# Mutations in a nanobody against a Natrialbaceae UspA domain-containing protein

Target sequence: MVIIAAVDQTEPNDDVVREGRRLADAFGAPLHVVHALDRSTFIELERGQVEDEGETVPLEEVRGMGQTIASEALERIGVEGTPVGLVGEPAEEIIDYADRNDASHIVLGGRSRSPVGKALFGSVTQSVLLNTSRPVVSVHNEEA

Starting nanobody (VHH) sequence: EVQLVESGGGLVQAGGSLRLSCVASGIDVEKRLMAWYRQPPGNERDWVATIFRDYIFYADSVKGRFTVSRDNAKNTLYLQMNSLEPEDTATYYCWDYYENIWGQGTLVTVSS

In silico complex, binder last:
Amino acid sequence: MVIIAAVDQTEPNDDVVREGRRLADAFGAPLHVVHALDRSTFIELERGQVEDEGETVPLEEVRGMGQTIASEALERIGVEGTPVGLVGEPAEEIIDYADRNDASHIVLGGRSRSPVGKALFGSVTQSVLLNTSRPVVSVHNEEA
Amino acid sequence: EVQLVESGGGLVQAGGSLRLSCVASGIDVEKRLMAWYRQPPGNERDWVATIFRDYIFYADSVKGRFTVSRDNAKNTLYLQMNSLEPEDTATYYCWDYYENIWGQGTLVTVSS
């Protein structure tokens, strides 16, 4: 049983990781901080390239980049946890990882305020919310 | 706000060299996942190279000829292009993964 905190470079991650650590402490469970890199973004930007040449960026290296992003989130706030890099469509990979590890909770960034006052959900957070049966904790980021 | 500005493009003879710059504001190039892309005339954008921390990757078509580097003090990403060929003719863009922001591009023309 683990607590999963999914971090993203599109918004500040500190509150996500803090809430993840708090839940992990409360449940006596390990904290896994995950970042999923969408290799299809790289492939999509290269779709005019030869498809038969295999991977342009090795899968193992992309996993390492995601792990580094997760590790930096832990280091920034000085808490213990396991950094994990995932590769693929981010919502699917987060849900699959949670299922493989029997996660009790998935912690994600929540709504953010746009310049026009419209609330925004990140597409990854929205997809995870709609597609997992596990409890999701959405951490609001009210600061720009 | 995040802004990326490319420069250093121009006309160069085949076999020559150019160094492109991407000056960033609003982000720290030292810590960002960033990339160079190029768009040949009348074609789609092609990936050229990616840099993140110590991770550096190149497209097979440029490997050994192009080098990505950065100057953290100037908050600038570089693309050193050597042994240029006419097929390298393109508008070159730098890209920031986090914001999904592109620069305006800089044109490189390689004559035979």

The target is a UspA domain-containing protein from Natrialbaceae, or possibly one domain of it. The site is largely helical: Thr41, Phe42 and Leu45 lie on one stretch of helix, and Glu61, Gly64, Met65, Thr68, Ile69 and Glu72 on another. Strand residue Leu37 and loop residues including Gln9, Thr10, Thr56, Val57 and Pro58 complete a surface of mixed hydrophobic, polar and acidic character.

Residues are numbered sequentially along each chain, not by an antibody scheme. Each mutant is compared with its parent, the best design up to that point. All structures and binding effects here are computed, and however plausible they seem, none has been measured.

## Leu33Arg

The binder's Leu33, in CDR1, rests against the target's Phe42 and Met65. Changing it to arginine is predicted to weaken binding, so the parent stays. The mutant cannot be placed reliably on the target, but a long, charged side chain probably suits these nonpolar partners poorly.

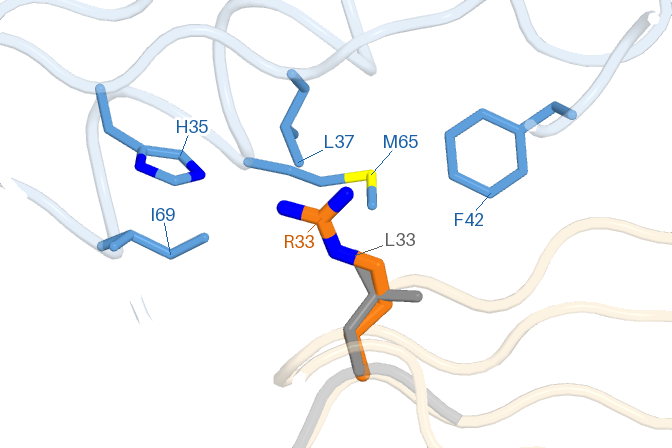
Leu33Arg overlaid on the parent's pose, with the old side chain gray, the new one orange and target residues, including Phe42 and Met65, blue. The close-ups each come from a single predicted structure, whose polar contacts are dashed; the discussion ignores those that don't recur across predictions.

## Tyr98Ile

In CDR3, isoleucine replaces Tyr98, which touches the target's Gln9 and Thr10 and hydrogen-bonds to the Gln9 backbone. The mutation is expected to hurt and is dropped. No dependable model of the complex emerges. Isoleucine branches at its beta carbon, and bulk so near the backbone may fit badly beside this target loop.

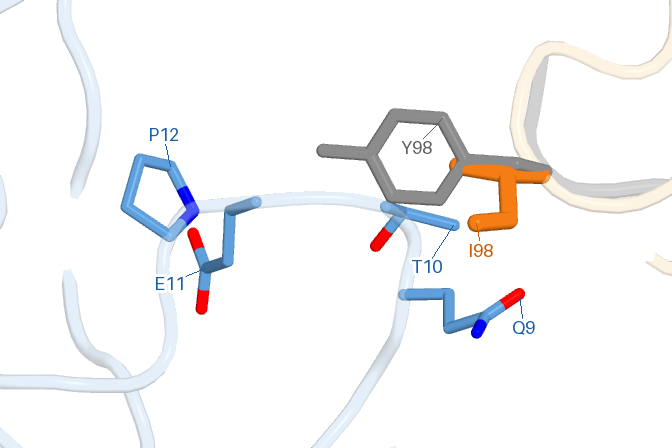
Tyr98Ile laid onto the parent's pose, beside target Gln9 and Thr10.

## Leu33Trp

Tryptophan takes the place of the binder's Leu33, against target Phe42 and Met65. This is predicted to be harmful, and leucine remains. The new contacts are uncertain, but the result suggests that size matters here as well as hydrophobicity.

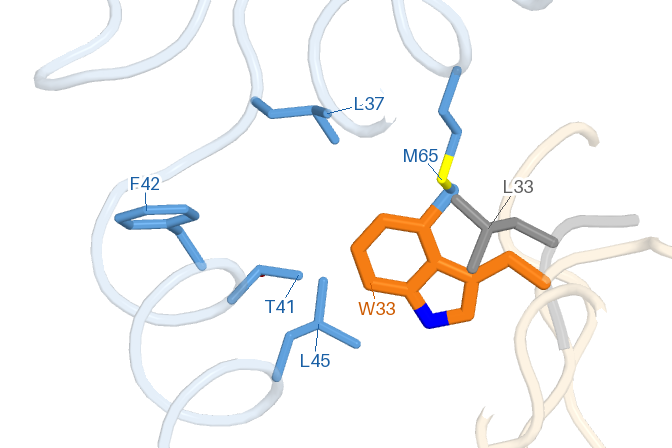
Leu33Trp among target Leu37, Phe42 and Met65.

## Phe52Ala and Tyr97Phe

This mutant alters CDR2's Phe52, which covers target Met65, Thr68 and Ile69, and CDR3's Tyr97, which touches target Leu37. The pair is predicted to be damaging and is not kept. Its binding position is unresolved. Stripping the ring from position 52 seems more drastic than removing a hydroxyl at 97, but the effects cannot be separated.

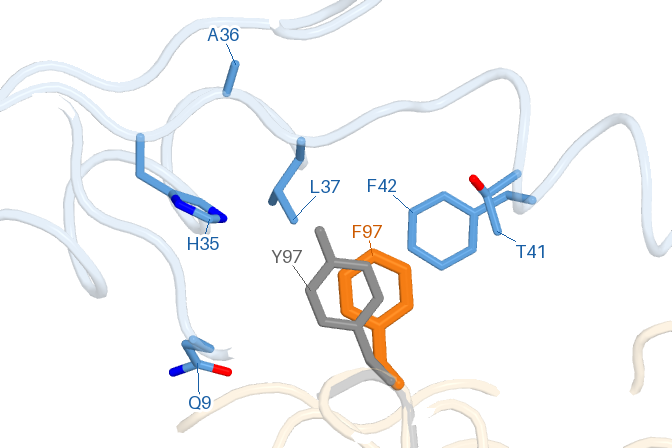
Tyr97Phe superimposed on the parent's pose, near target Leu37, Thr41 and Phe42.

## Tyr97Met

The binder's Tyr97, lying against target Leu37, becomes methionine. The change is predicted to strengthen binding greatly, and this mutant becomes the parent.

Met97 settles against the target's Thr41 and Phe42, where a flexible nonpolar chain may fit better than a rigid ring. Elsewhere, binder Thr50 gains a hydrogen bond to the target's Phe42 backbone. There are apparent costs too: binder Trp47 leaves target Val57, binder Tyr55 trades target Gly64 for Glu61, and binder Asp60 approaches the like-charged target Glu46. The benefit may therefore reflect the whole adjustment.

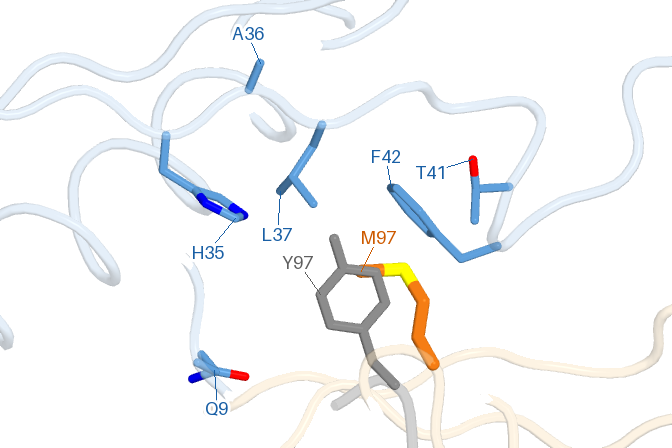
Tyr97Met with target Leu37, Thr41 and Phe42.

## Phe57Tyr

Tyrosine adds a hydroxyl to CDR2's Phe57, which sits among target Val57, Glu61 and Met65. The addition is expected to hurt badly, so phenylalanine stays. There is no trustworthy structure to explain this, though burying a hydroxyl without a hydrogen-bond partner is one possible cost.

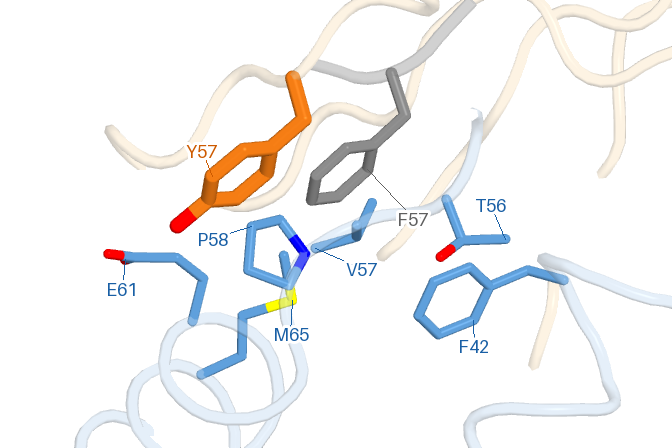
Phe57Tyr beside target Val57, Glu61 and Met65.

## Tyr55Trp

CDR2's Tyr55, now touching target Glu61 and Met65, is enlarged to tryptophan. This is predicted to be advantageous and is carried forward. Trp55 keeps those contacts, extends to target Gly64 and Thr68, and hydrogen-bonds to Glu61. Glycine's lack of a side chain probably leaves room for the broad indole to lie along the helix, while the ring NH offers a hydrogen-bond donor.

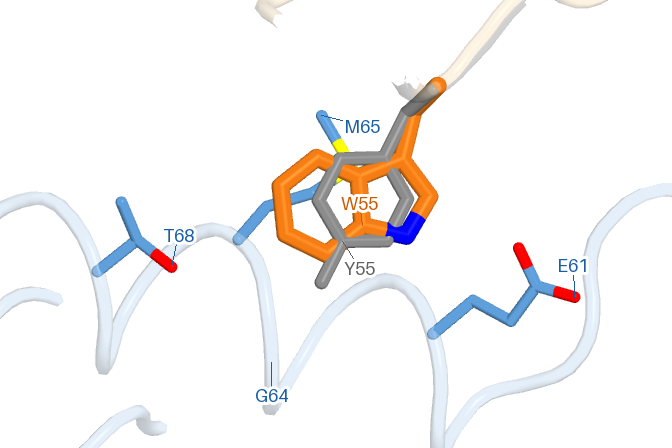
Tyr55Trp against target Glu61, Gly64, Met65 and Thr68.

## Arg53Tyr and Tyr98Ile

Tyrosine replaces CDR2's Arg53, which forms a salt bridge with target Glu72. Isoleucine replaces binder Tyr98, which in this parent touches target Gln9, His35 and Ile69 and hydrogen-bonds to His35. Together they are predicted to be very harmful, and neither is adopted. The modelled complex is too uncertain to read. Losing the charge pair may contribute, but Tyr98Ile is unfavorable alone in the starting design, so the blame cannot be assigned.

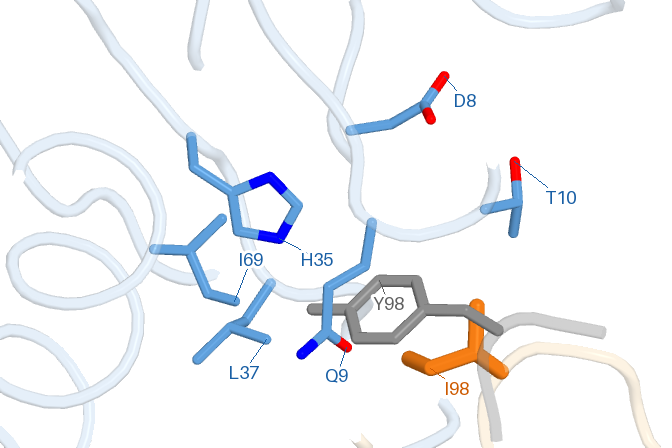
Tyr98Ile near target Gln9, His35 and Ile69.

## Thr50Leu and Tyr98Ala

CDR2's Thr50, which touches target Phe42 and hydrogen-bonds to its backbone, becomes leucine. Binder Tyr98, against target Gln9, His35 and Ile69, becomes alanine. The combination is expected to help, and both mutations join the parent.

Leu50 only grazes target Phe42, Leu45 and Met65, while Ala98 retains just Gln9, so the direct contacts do not explain the gain. It may come from better seating overall: binder Phe57 reaches target Pro58, binder Met97 reaches target Leu37, and binder Asp60 moves away from target Glu46, although binder Trp47 loses target Glu44. Neither mutation can be credited alone.

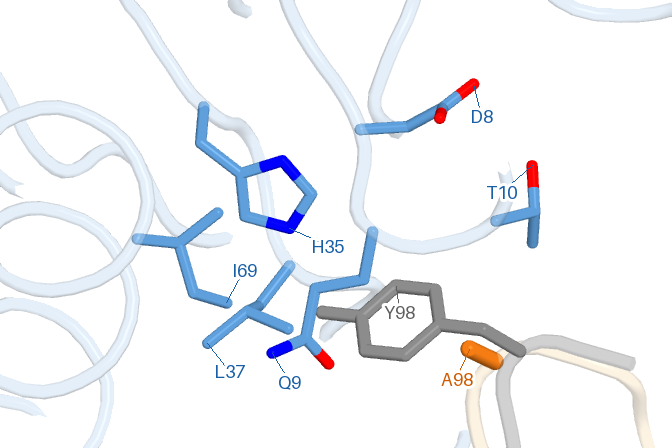
Tyr98Ala with target Gln9, His35 and Ile69.

## Trp55Arg

Arginine is substituted for binder Trp55, which spans target Glu61, Gly64, Met65 and Thr68. The mutation is predicted to weaken binding sharply and is discarded. Arg55 touches Gly64 and Met65 and hydrogen-bonds to Thr68 and the Gly64 backbone, but forms no salt bridge with Glu61. Contacts with the target's Thr56 and Pro58 also lapse. The new hydrogen bonds apparently cannot replace the indole's broad face.

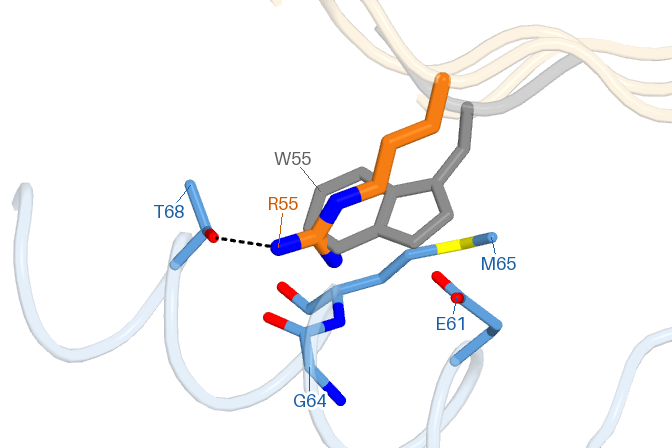
Trp55Arg alongside target Glu61, Gly64, Met65 and Thr68.

## Phe57Arg and Trp95Gln

These mutations replace binder Phe57, which contacts target Val57, Pro58, Glu61 and Met65, and CDR3's Trp95, which contacts target Thr41. They are predicted to be severely damaging, and the parent stands. The nanobody shifts, and Gln95 finds no lasting partner. Arg57 keeps target Val57 and forms a salt bridge with Glu61, which seemingly fails to repay the loss of both aromatic side chains.

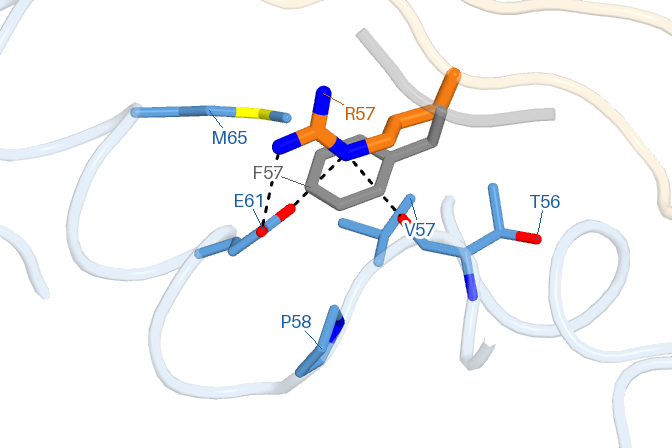
Phe57Arg near target Val57, Pro58, Glu61 and Met65.

## Phe52Arg and Phe57Leu

Binder Phe52, over target Met65, Thr68 and Ile69, becomes arginine, while binder Phe57, between that helix and the target's Val57 and Pro58, becomes leucine. This mutant is expected to hurt binding greatly and is set aside. It has no well-defined bound position. Both rings border Met65, so replacing them plausibly undoes a shared hydrophobic cluster.

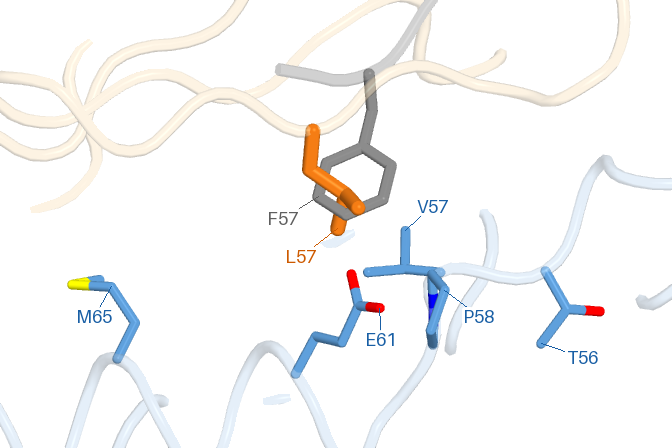
Phe57Leu among target Val57, Pro58, Glu61 and Met65.

## Phe52Leu and Trp55Asp

Leucine and aspartate replace binder Phe52 and Trp55, which together cover the target helix from Glu61 to Ile69. The pair is predicted to be harmful, leaving the parent unchanged.

Leu52 preserves the contacts with target Met65, Thr68 and Ile69, but Asp55 merely brushes the helix. The nanobody moves, bringing its Tyr37 onto target Ile43 and pulling its Phe57 off target Val57 and Pro58. A short acid near target Glu61 is a likely liability, though leucine may contribute too.

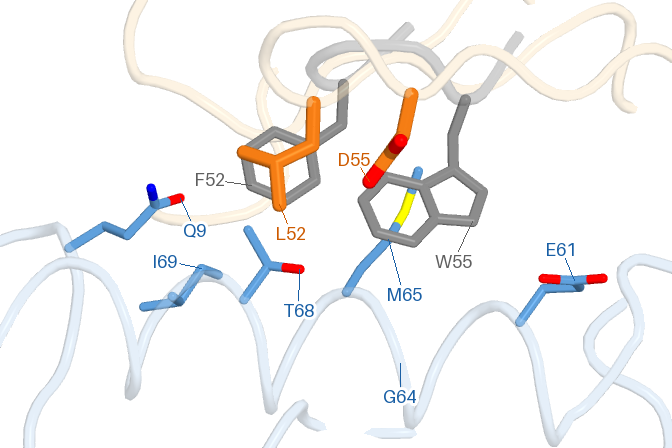
Phe52Leu and Trp55Asp with target Glu61, Met65, Thr68 and Ile69.

## Arg53Lys

Binder Arg53, the salt-bridge partner of target Glu72, is exchanged for lysine. The swap is predicted to be tolerated, with no clear gain, so the parent keeps arginine. Lys53 maintains the bridge and also touches target Thr68, suggesting that either positive side chain can serve.

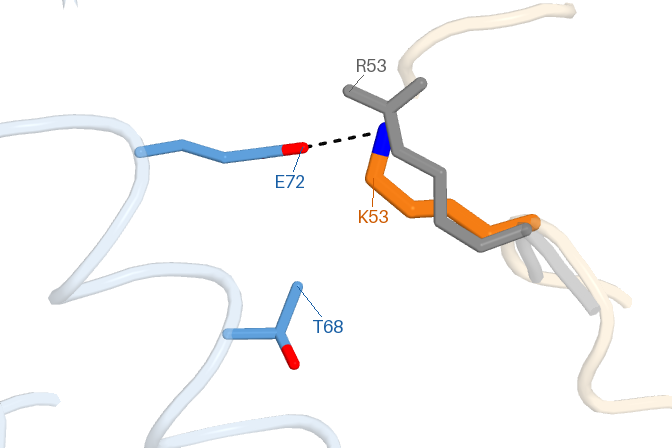
Arg53Lys beside target Thr68 and Glu72.

## Phe52Ile

Here isoleucine replaces binder Phe52 over target Met65, Thr68 and Ile69. It is predicted to weaken binding substantially and is not retained. The new contacts cannot be determined. Because this mutation comes alone, it suggests that hydrophobicity is not enough and that the ring's reach or flat shape matters.

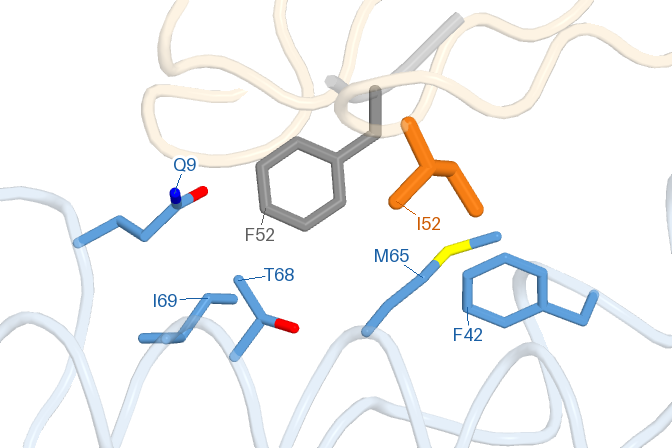
Phe52Ile overlaid on the parent's pose, near target Met65, Thr68 and Ile69.

## Ala98Thr

The binder's Ala98, touching target Gln9, becomes threonine. This is expected to hurt, and alanine stays. Thr98 adds a hydrogen bond to Gln9, but binder Trp95 loses target Thr41 and binder Met97 loses target Leu37. As with isoleucine here, a beta-branched side chain may disturb the fit of CDR3.

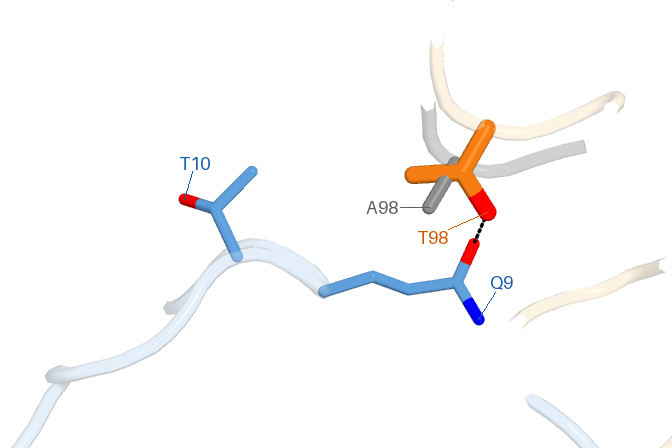
Ala98Thr next to target Gln9 and Thr10.

## Leu33Tyr

Tyrosine replaces binder Leu33, whose target partner in this parent is Phe42. The mutation is predicted to be highly damaging and is rejected. Tyr33 reaches target Leu37, Phe42 and Met65, but the nanobody changes position. The larger side chain probably makes room at the expense of the overall fit, consistent with the arginine and tryptophan results.

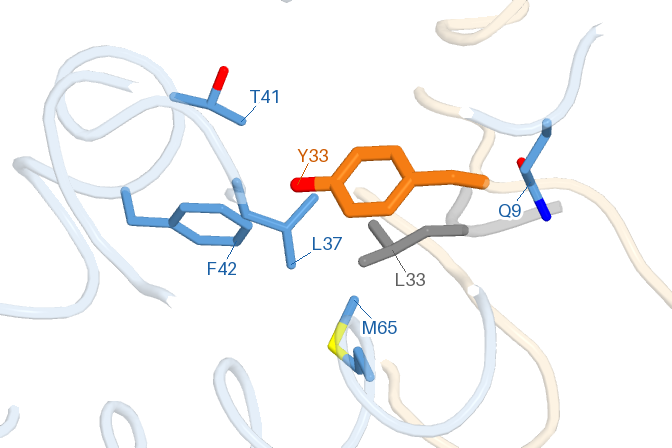
Leu33Tyr among target Leu37, Phe42 and Met65.

## The design with Thr50Leu, Tyr55Trp, Tyr97Met and Tyr98Ala

The best design carries these four mutations. It is predicted to bind far better than the starting nanobody, and its interface is modelled with confidence.

Final sequence: EVQLVESGGGLVQAGGSLRLSCVASGIDVEKRLMAWYRQPPGNERDWVALIFRDWIFYADSVKGRFTVSRDNAKNTLYLQMNSLEPEDTATYYCWDMAENIWGQGTLVTVSS

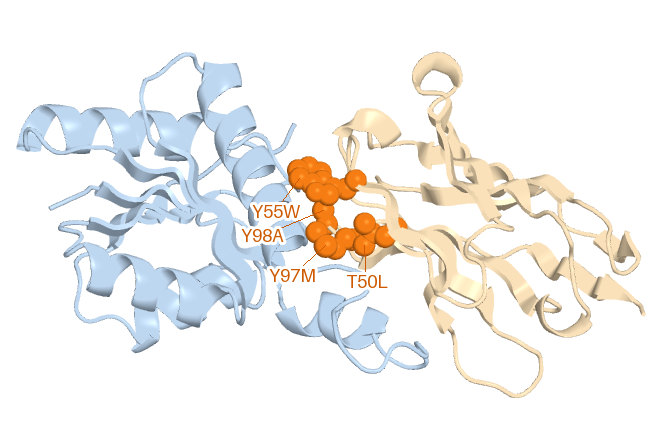
The final complex, with the target pale blue, the binder pale orange and the mutated side chains as orange spheres.

## What the predictions favor

The predictions favor aromatic CDR2 side chains around the target's Met65: phenylalanine at binder positions 52 and 57, and tryptophan at 55, lying over target Gly64 and hydrogen-bonding to Glu61. At binder position 53, either arginine or lysine can pair with target Glu72.

Near the target's Leu37 and Phe42, they favor medium-sized nonpolar residues, with leucine at binder position 33 and methionine at 97, the source of the largest predicted gain. Binder Leu50 and Ala98 are supported as a pair.

The changes to avoid in the binder are larger side chains at 33, beta-branched ones at 52 or 98, a hydroxyl on the ring at 57, and charged replacements for the CDR2 aromatics. In these models, a new hydrogen bond or salt bridge does not pay when it comes at the cost of aromatic packing around the target's Met65.